Biochemist: The target is an anti-sigma factor antagonist from Tindallia: MNYEIQNGVLTFKFQYNPTASNINEFLKYMYQIIDTKEIYDEVVMDFSEVQYVDSTGITFLIGIYRYLSKMKKSFRIINARKEIVDLFEIVNMTNLFQVNY

The starting antibody Fv, numbered sequentially along each chain, is: VH: EVQLVESGGGLVQPGGSLRLSCAASGFTISNYEMHWVRQAPGKGLEWVASISVLFRLDYYADSVKGRFTISADTSKNTAYLQMNSLRAEDTAVYYCARTAGALSLDRYLGYWGQGTLVTVSS VL: DIQMTQSPSSLSASVGDRVTITCRASQSIGNYLAWYQQKPGKAPKLLIYSASTLQSGVPSRFSGSRSGTDFTLTISSLQPEDFATYYCQQGYILNGGIFTFGQGTKVEIK

Predicted structure:
Amino acid sequence: MNYEIQNGVLTFKFQYNPTASNINEFLKYMYQIIDTKEIYDEVVMDFSEVQYVDSTGITFLIGIYRYLSKMKKSFRIINARKEIVDLFEIVNMTNLFQVNY
Amino acid sequence: EVQLVESGGGLVQPGGSLRLSCAASGFTISNYEMHWVRQAPGKGLEWVASISVLFRLDYYADSVKGRFTISADTSKNTAYLQMNSLRAEDTAVYYCARTAGALSLDRYLGYWGQGTLVTVSS
Amino acid sequence: DIQMTQSPSSLSASVGDRVTITCRASQSIGNYLAWYQQKPGKAPKLLIYSASTLQSGVPSRFSGSRSGTDFTLTISSLQPEDFATYYCQQGYILNGGIFTFGQGTKVEIK
């Protein structure tokens, strides 16, 4: 997982699918970066290399969204494939934050 | 074997403070949501607070917000409920409970302790 | 906040009767509803989660169903050990992180 902060946006690019096998490592890495002293108002997750998300992956994303909301930061997903966007709509995640193709 | 053992209940005066402990065994508390649920004598279940160490999230019922604090000590595998500014209506059996899974859309309490009684009386 | 309205508050039934308890959510919670049984002096016990999934070790006479925001717990043939108070609960993660219990239904055996 790579990140950048540019123009007030912290972007994470996922190189692996977020699943039960890697979620704890993702959380540790992301929280170290989220708690950085650099200034940003939005977190974006780039799903261009993500092919699927299991139920653990879904709750991971919701958990990050909830934490960022408490920190007064916005959250969205970009470059998600159609199957993933459809899944997020079925489980009503798109009511919480934007998920874009 | 999953076990949750509450302690720290007792008699306390209104305005006083008390700290409840929930000692967990058979699992690592940082991988689950830990909850406090209370039941006043002759009344129903009332959710009080929850903590997710993994997500750095805590939540509170409106009735206790600002007075109660949930926390966890992962080195002792123990969750706590710090109760300040206690009122008579806080009199209840306090249960510690854990979700049945690590992370899910459906959050339900598969494991419960035996409860500890808190009595707030003059 | 999501409110869970449970009915009836109490009921009496005979051994062998079919018993139905309902719980209504004030807004959509999907299938994310749990049912608990509590006997006097004991901690609650999980019966059903995800509206209709039976917890391991729970007798098959218990079942759950959903129609929209209305949820039903059914005991197909009431047994003497089913004397208890039953609670519904929502903890749907998309609804702001809080849990809500119904007020409970006391089932008495005639």

Structural biologist: Every structure and outcome here comes from prediction rather than measurement.

Biochemist: If we make light I93L, do we lose affinity?

Structural biologist: No, predicted affinity is about the same. Either residue rests against target I62 and makes a backbone hydrogen bond with target R66. Leucine also reaches target T59, without evident benefit, so isoleucine stays.

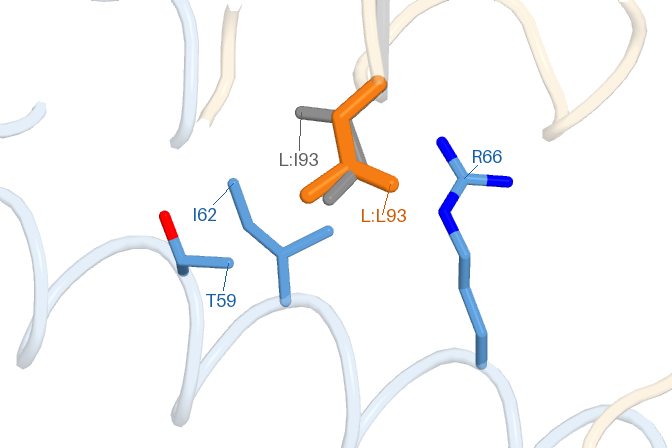
Light I93L (old side chain gray, new orange) with target T59, I62 and R66 (blue). In every panel, a dashed line is a polar contact in that particular model; the text follows the consensus of the predictions, so the two can differ.

Biochemist: In which direction do heavy F55W and L103R push binding?

Structural biologist: Sharply downward in the prediction. Heavy F55 originally nestles against target L27, F60 and G63, and heavy L103 against target I23 and T59. The candidate cannot be placed reliably. Extra bulk or charge may suit this largely nonpolar surface poorly.

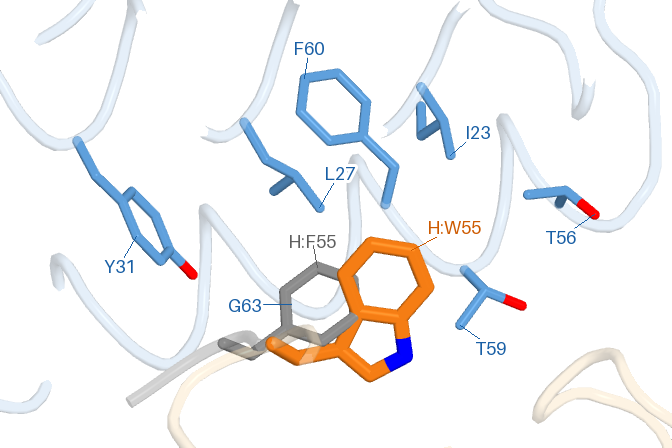
Heavy F55W with target L27, Y31, F60 and G63.

Biochemist: Explain what heavy D58T with light G96F does to binding.

Structural biologist: The pair greatly impairs predicted binding, leaving the geometry uncertain. Threonine cannot keep heavy D58's salt bridge to target K70, and a ring replaces a glycine that grazes target R66. Either could be responsible.

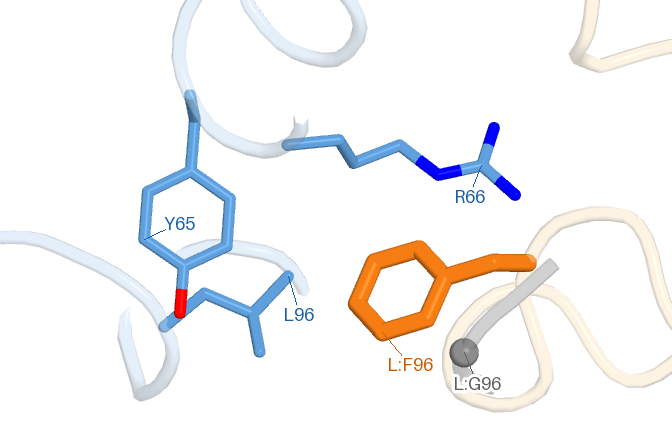
Light G96F with target Y65, R66 and L96.

Biochemist: Does heavy L57I give the target a stronger partner than the working design?

Structural biologist: No, a weaker one is predicted, with no dependable placement. Leucine lies against target R66 and Y67. Isoleucine is similarly greasy but branches nearer the backbone, so shape probably matters here.

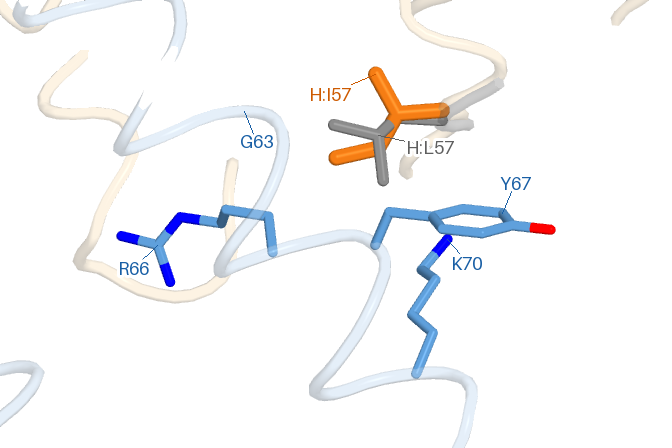
Heavy L57I, overlaid on the earlier design's pose, with target R66 and Y67.

Biochemist: Might the candidate with heavy R56K and L103F bind more poorly?

Structural biologist: No, it is expected to bind better and becomes the working design. Lysine keeps arginine's packing against target Y31 and Y67 and its salt bridge to D35, adding a backbone hydrogen bond with target K70. Phenylalanine retains target I23 and T59 and reaches T56, perhaps covering that patch more fully. Neither substitution can take sole credit.

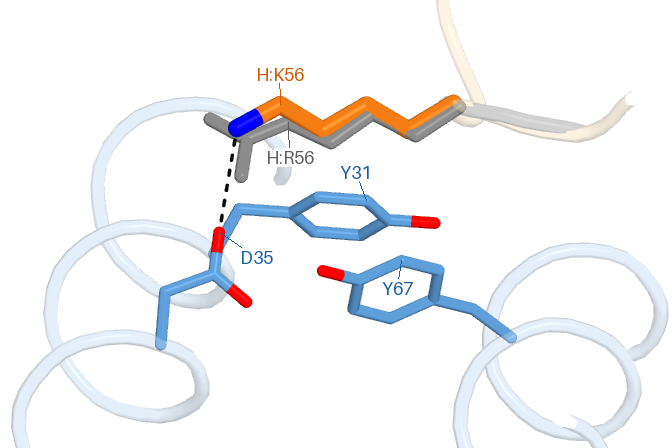
Heavy R56K with target Y31, D35 and Y67.

Biochemist: Is binding gained or reduced with heavy L54G, L57F and Y59E?

Structural biologist: Predicted binding is greatly reduced, and the new contacts are uncertain. Glycine removes the side chain meeting target L27, phenylalanine may crowd target R66 and Y67, and glutamate replaces a tyrosine that brushes R66. Their effects cannot be separated.

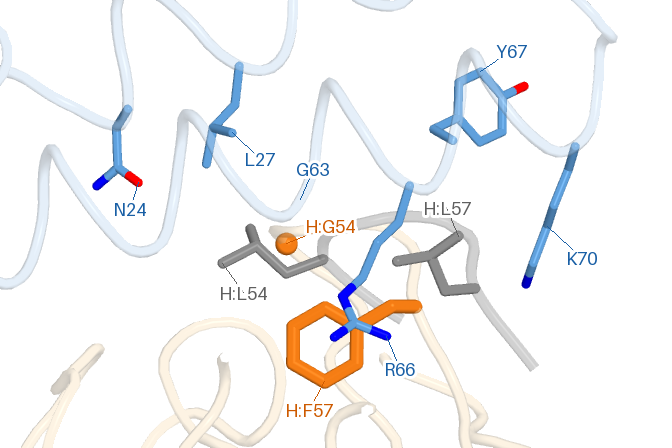
Heavy L57F and L54G with target L27, R66 and Y67.

Biochemist: If we make heavy L54H and L57Q plus light Y92L, do we lose affinity?

Structural biologist: Yes, computed affinity falls steeply, with no trustworthy arrangement. Both leucines turn polar, plausibly weakening the packing against target L27, R66 and Y67. Light Y92 only skims target N92, though its replacement may also count.

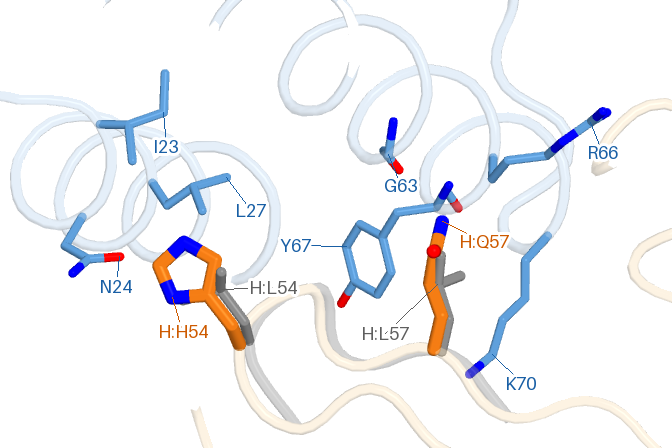
Heavy L57Q and L54H, overlaid on the earlier design's pose, with target L27, R66 and Y67.

Biochemist: In which direction does heavy N31D push binding?

Structural biologist: Downward, as modelled. The substitution adds negative charge, but neither residue steadily touches the target, so the contacts don't explain the loss.

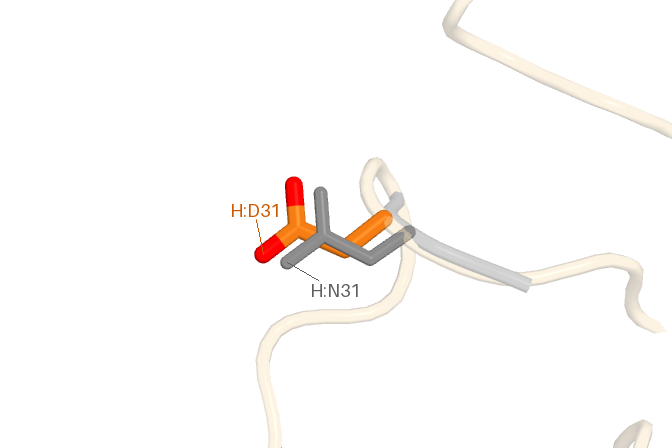
Heavy N31D, with no target residue close enough to draw.

Biochemist: Explain what heavy L57D with light I93M does to binding.

Structural biologist: It severely impairs predicted binding, and no clear binding mode emerges. Aspartate might seem a partner for target R66, but it gives up leucine's nonpolar surface against R66 and Y67. Methionine could also disturb the fit at target I62.

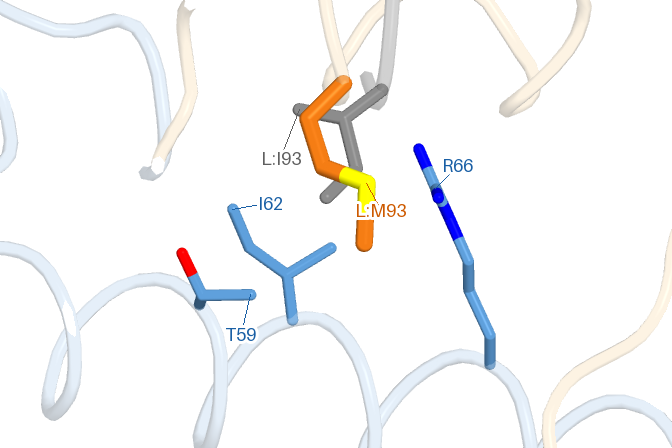
Light I93M with target T59, I62 and R66.

Biochemist: Do heavy K56R, A102V and L105G give the target a stronger partner?

Structural biologist: No, a weaker one by prediction. Arginine keeps the salt bridge to target D35 but loses the backbone hydrogen bond with K70. Glycine gives up leucine's packing against target I58 and only grazes T59. Heavy position 102 makes no steady contact either way, while light I93 loses its backbone bond to target R66. Several losses could contribute.

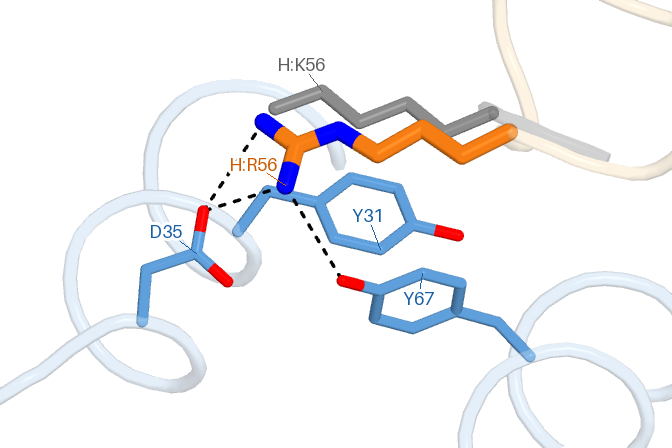
Heavy K56R with target Y31, D35 and Y67.

Biochemist: Might heavy N31D and L54V with light G96M bind more poorly?

Structural biologist: No, better binding is expected, and all three enter the working design. Valine preserves the contact with target L27, and aspartate still has no steady partner. Where glycine merely brushes target R66, methionine lies across target T59, I62 and G63.

Nearby, heavy F103 gains target N24 and trades packing on T59 for a backbone hydrogen bond. Heavy L105 shifts from target I58 to S55, and light I93 loses its bond to target R66. Methionine's added packing is a plausible cause, since heavy N31D alone is unfavorable, but it is not isolated.

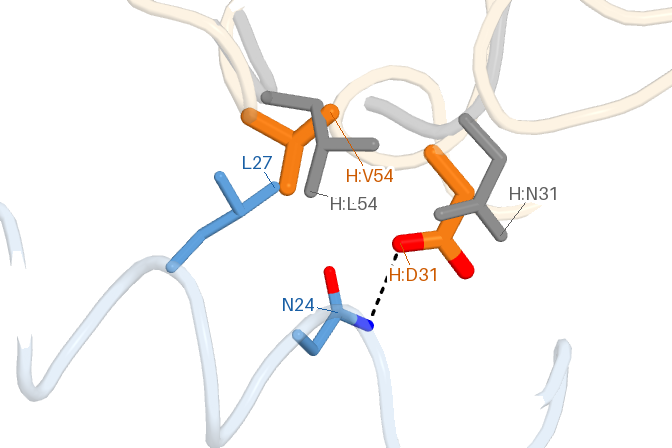
Heavy L54V and N31D with target N24 and L27.

Biochemist: Is binding gained or reduced with heavy L57P and L105I plus light Y92N?

Structural biologist: Greatly reduced in the prediction, with placement unresolved. Proline may distort the loop facing target R66 and Y67. Isoleucine reshapes the side chain against target S55 and T59, and asparagine removes a ring beside target N92. Any could contribute.

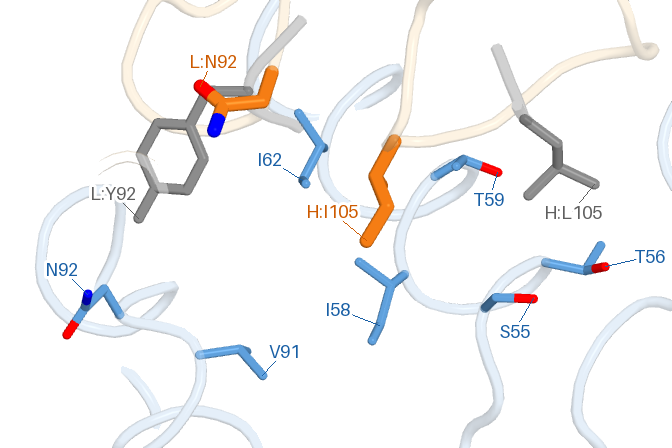
Heavy L105I and light Y92N, overlaid on the earlier design's pose, with target S55, T59 and N92.

Biochemist: If we make heavy K56N, do we lose affinity?

Structural biologist: Yes, predicted affinity falls sharply, and the complex becomes uncertain. Short, neutral asparagine cannot form lysine's salt bridge to target D35 and probably covers less of target Y31 and Y67.

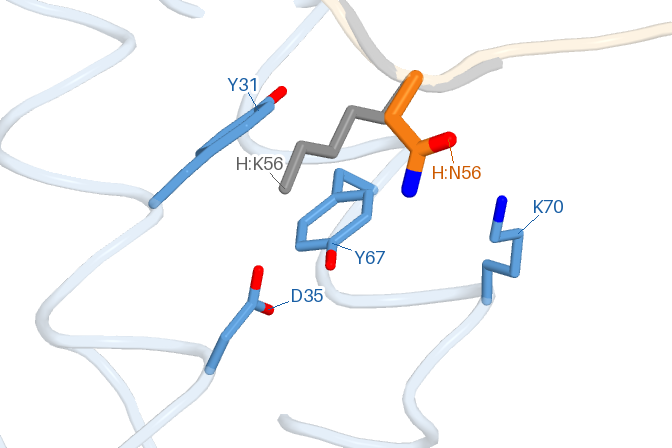
Heavy K56N, overlaid on the earlier design's pose, with target Y31, D35, Y67 and K70.

Biochemist: In which direction does heavy Y59S push binding?

Structural biologist: Downward, as computed. Tyrosine's glancing contact with target R66 disappears, although light M96 gains a backbone hydrogen bond there. The contacts explain little; perhaps the ring supports its own loop.

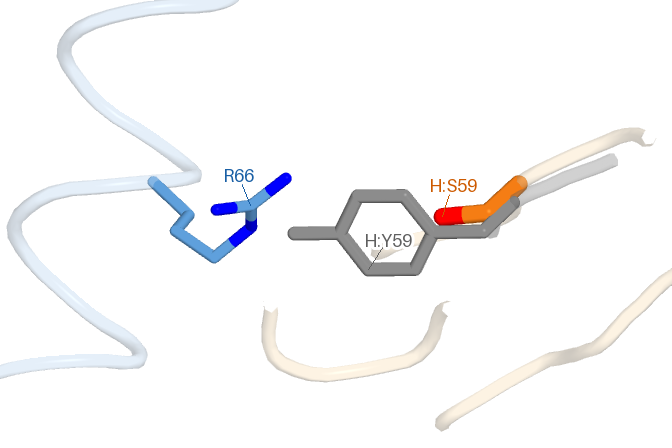
Heavy Y59S with target R66.

Biochemist: Explain what heavy G110D does to binding.

Structural biologist: It enhances predicted binding and joins the working design. Neither residue steadily contacts the target, but heavy L105 regains target I58 while heavy F103 loses target N24. An indirect effect on the shape of their shared loop, CDR-H3, is possible.

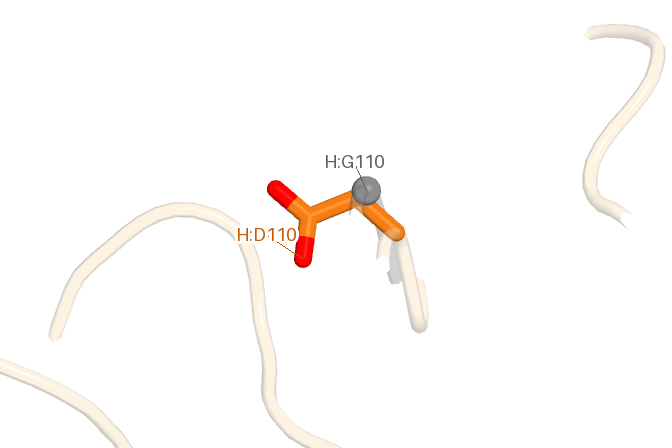
Heavy G110D, with no target residue close enough to draw.

Biochemist: Do light Y92E and I93G give the target a stronger partner?

Structural biologist: No, a weaker one is predicted. In the working design, light Y92 hydrogen-bonds to target N92; glutamate loses that bond. Isoleucine brushes target T59 and I62, glycine only I62. Heavy F103 and L105 gain packing on target T59 as light M96 loses it, and light L94 exchanges target L96 for I62. The lost bond or a looser loop may be responsible.

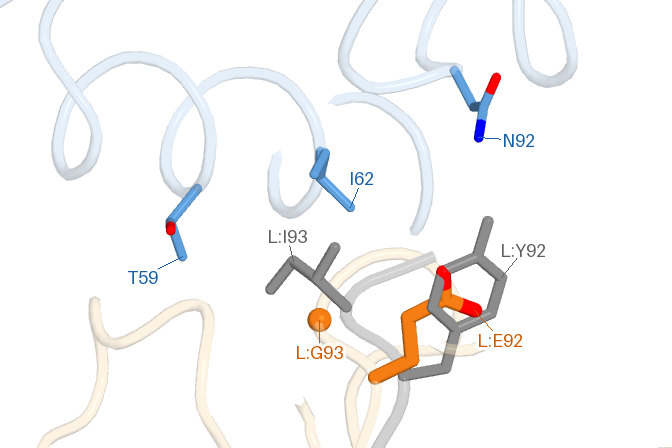
Light I93G and Y92E with target T59, I62 and N92.

Biochemist: Might heavy F55V bind more poorly?

Structural biologist: Yes, far poorer binding is expected, with no reliable placement. Phenylalanine spans target L27, T59, F60 and G63, with a backbone hydrogen bond to Y31. Valine is probably too small to fill that space.

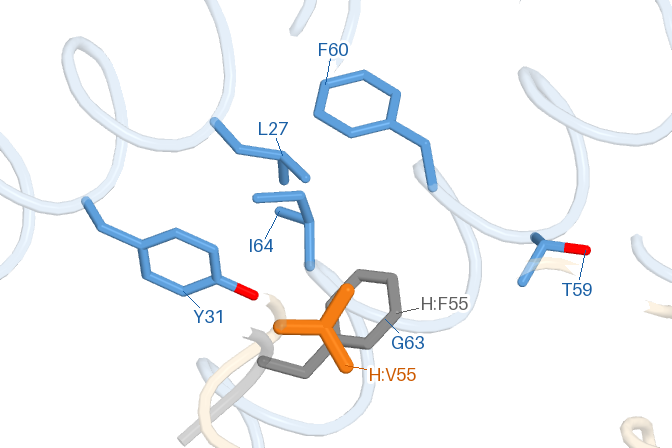
Heavy F55V with target L27, Y31, T59, F60 and G63.

Biochemist: Which design is best overall?

Structural biologist: The one carrying heavy N31D, L54V, R56K, L103F and G110D with light G96M. Its interface is confidently modelled, and its predicted binding is far better than the starting design's: VH: EVQLVESGGGLVQPGGSLRLSCAASGFTISDYEMHWVRQAPGKGLEWVASISVVFKLDYYADSVKGRFTISADTSKNTAYLQMNSLRAEDTAVYYCARTAGAFSLDRYLDYWGQGTLVTVSS VL: DIQMTQSPSSLSASVGDRVTITCRASQSIGNYLAWYQQKPGKAPKLLIYSASTLQSGVPSRFSGSRSGTDFTLTISSLQPEDFATYYCQQGYILNMGIFTFGQGTKVEIK

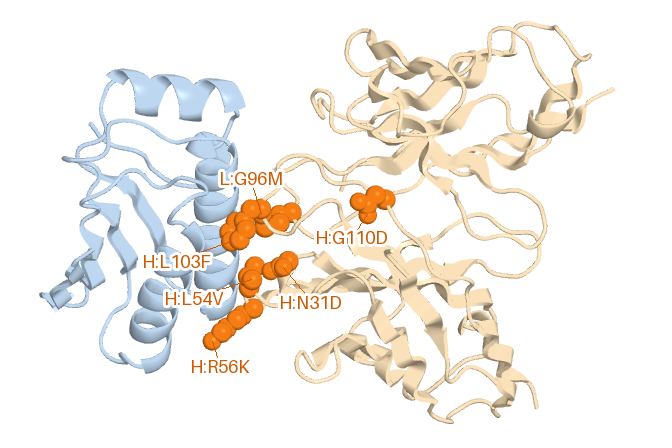
The final complex, target pale blue and binder pale orange, with side chains that differ from the start as orange spheres.

Biochemist: What does this target want from a binder?

Structural biologist: The predictions favor nonpolar packing on its helices, flanked by complementary charges. Heavy CDR-H2 carries much of this. Heavy F55 fills the patch around target L27 and F60, heavy L57 meets target R66 and Y67, and valine or leucine at heavy 54 covers target L27. A long, positive side chain at heavy 56 pairs with target D35, and heavy D58 with target K70.

Aromatic heavy F103, aliphatic heavy L105 and flexible light M96 cover target S55 through G63, while light Y92 and L94 engage target N92, though no single substitution tests these positions. Heavy Y59 and D110 are favored despite little or no direct contact.

The predictions argue against shrinking heavy F55 or Y59 and against a short, neutral residue at heavy 56. They also discourage replacing heavy L57: every candidate doing so fares worse, even with isoleucine as the only change.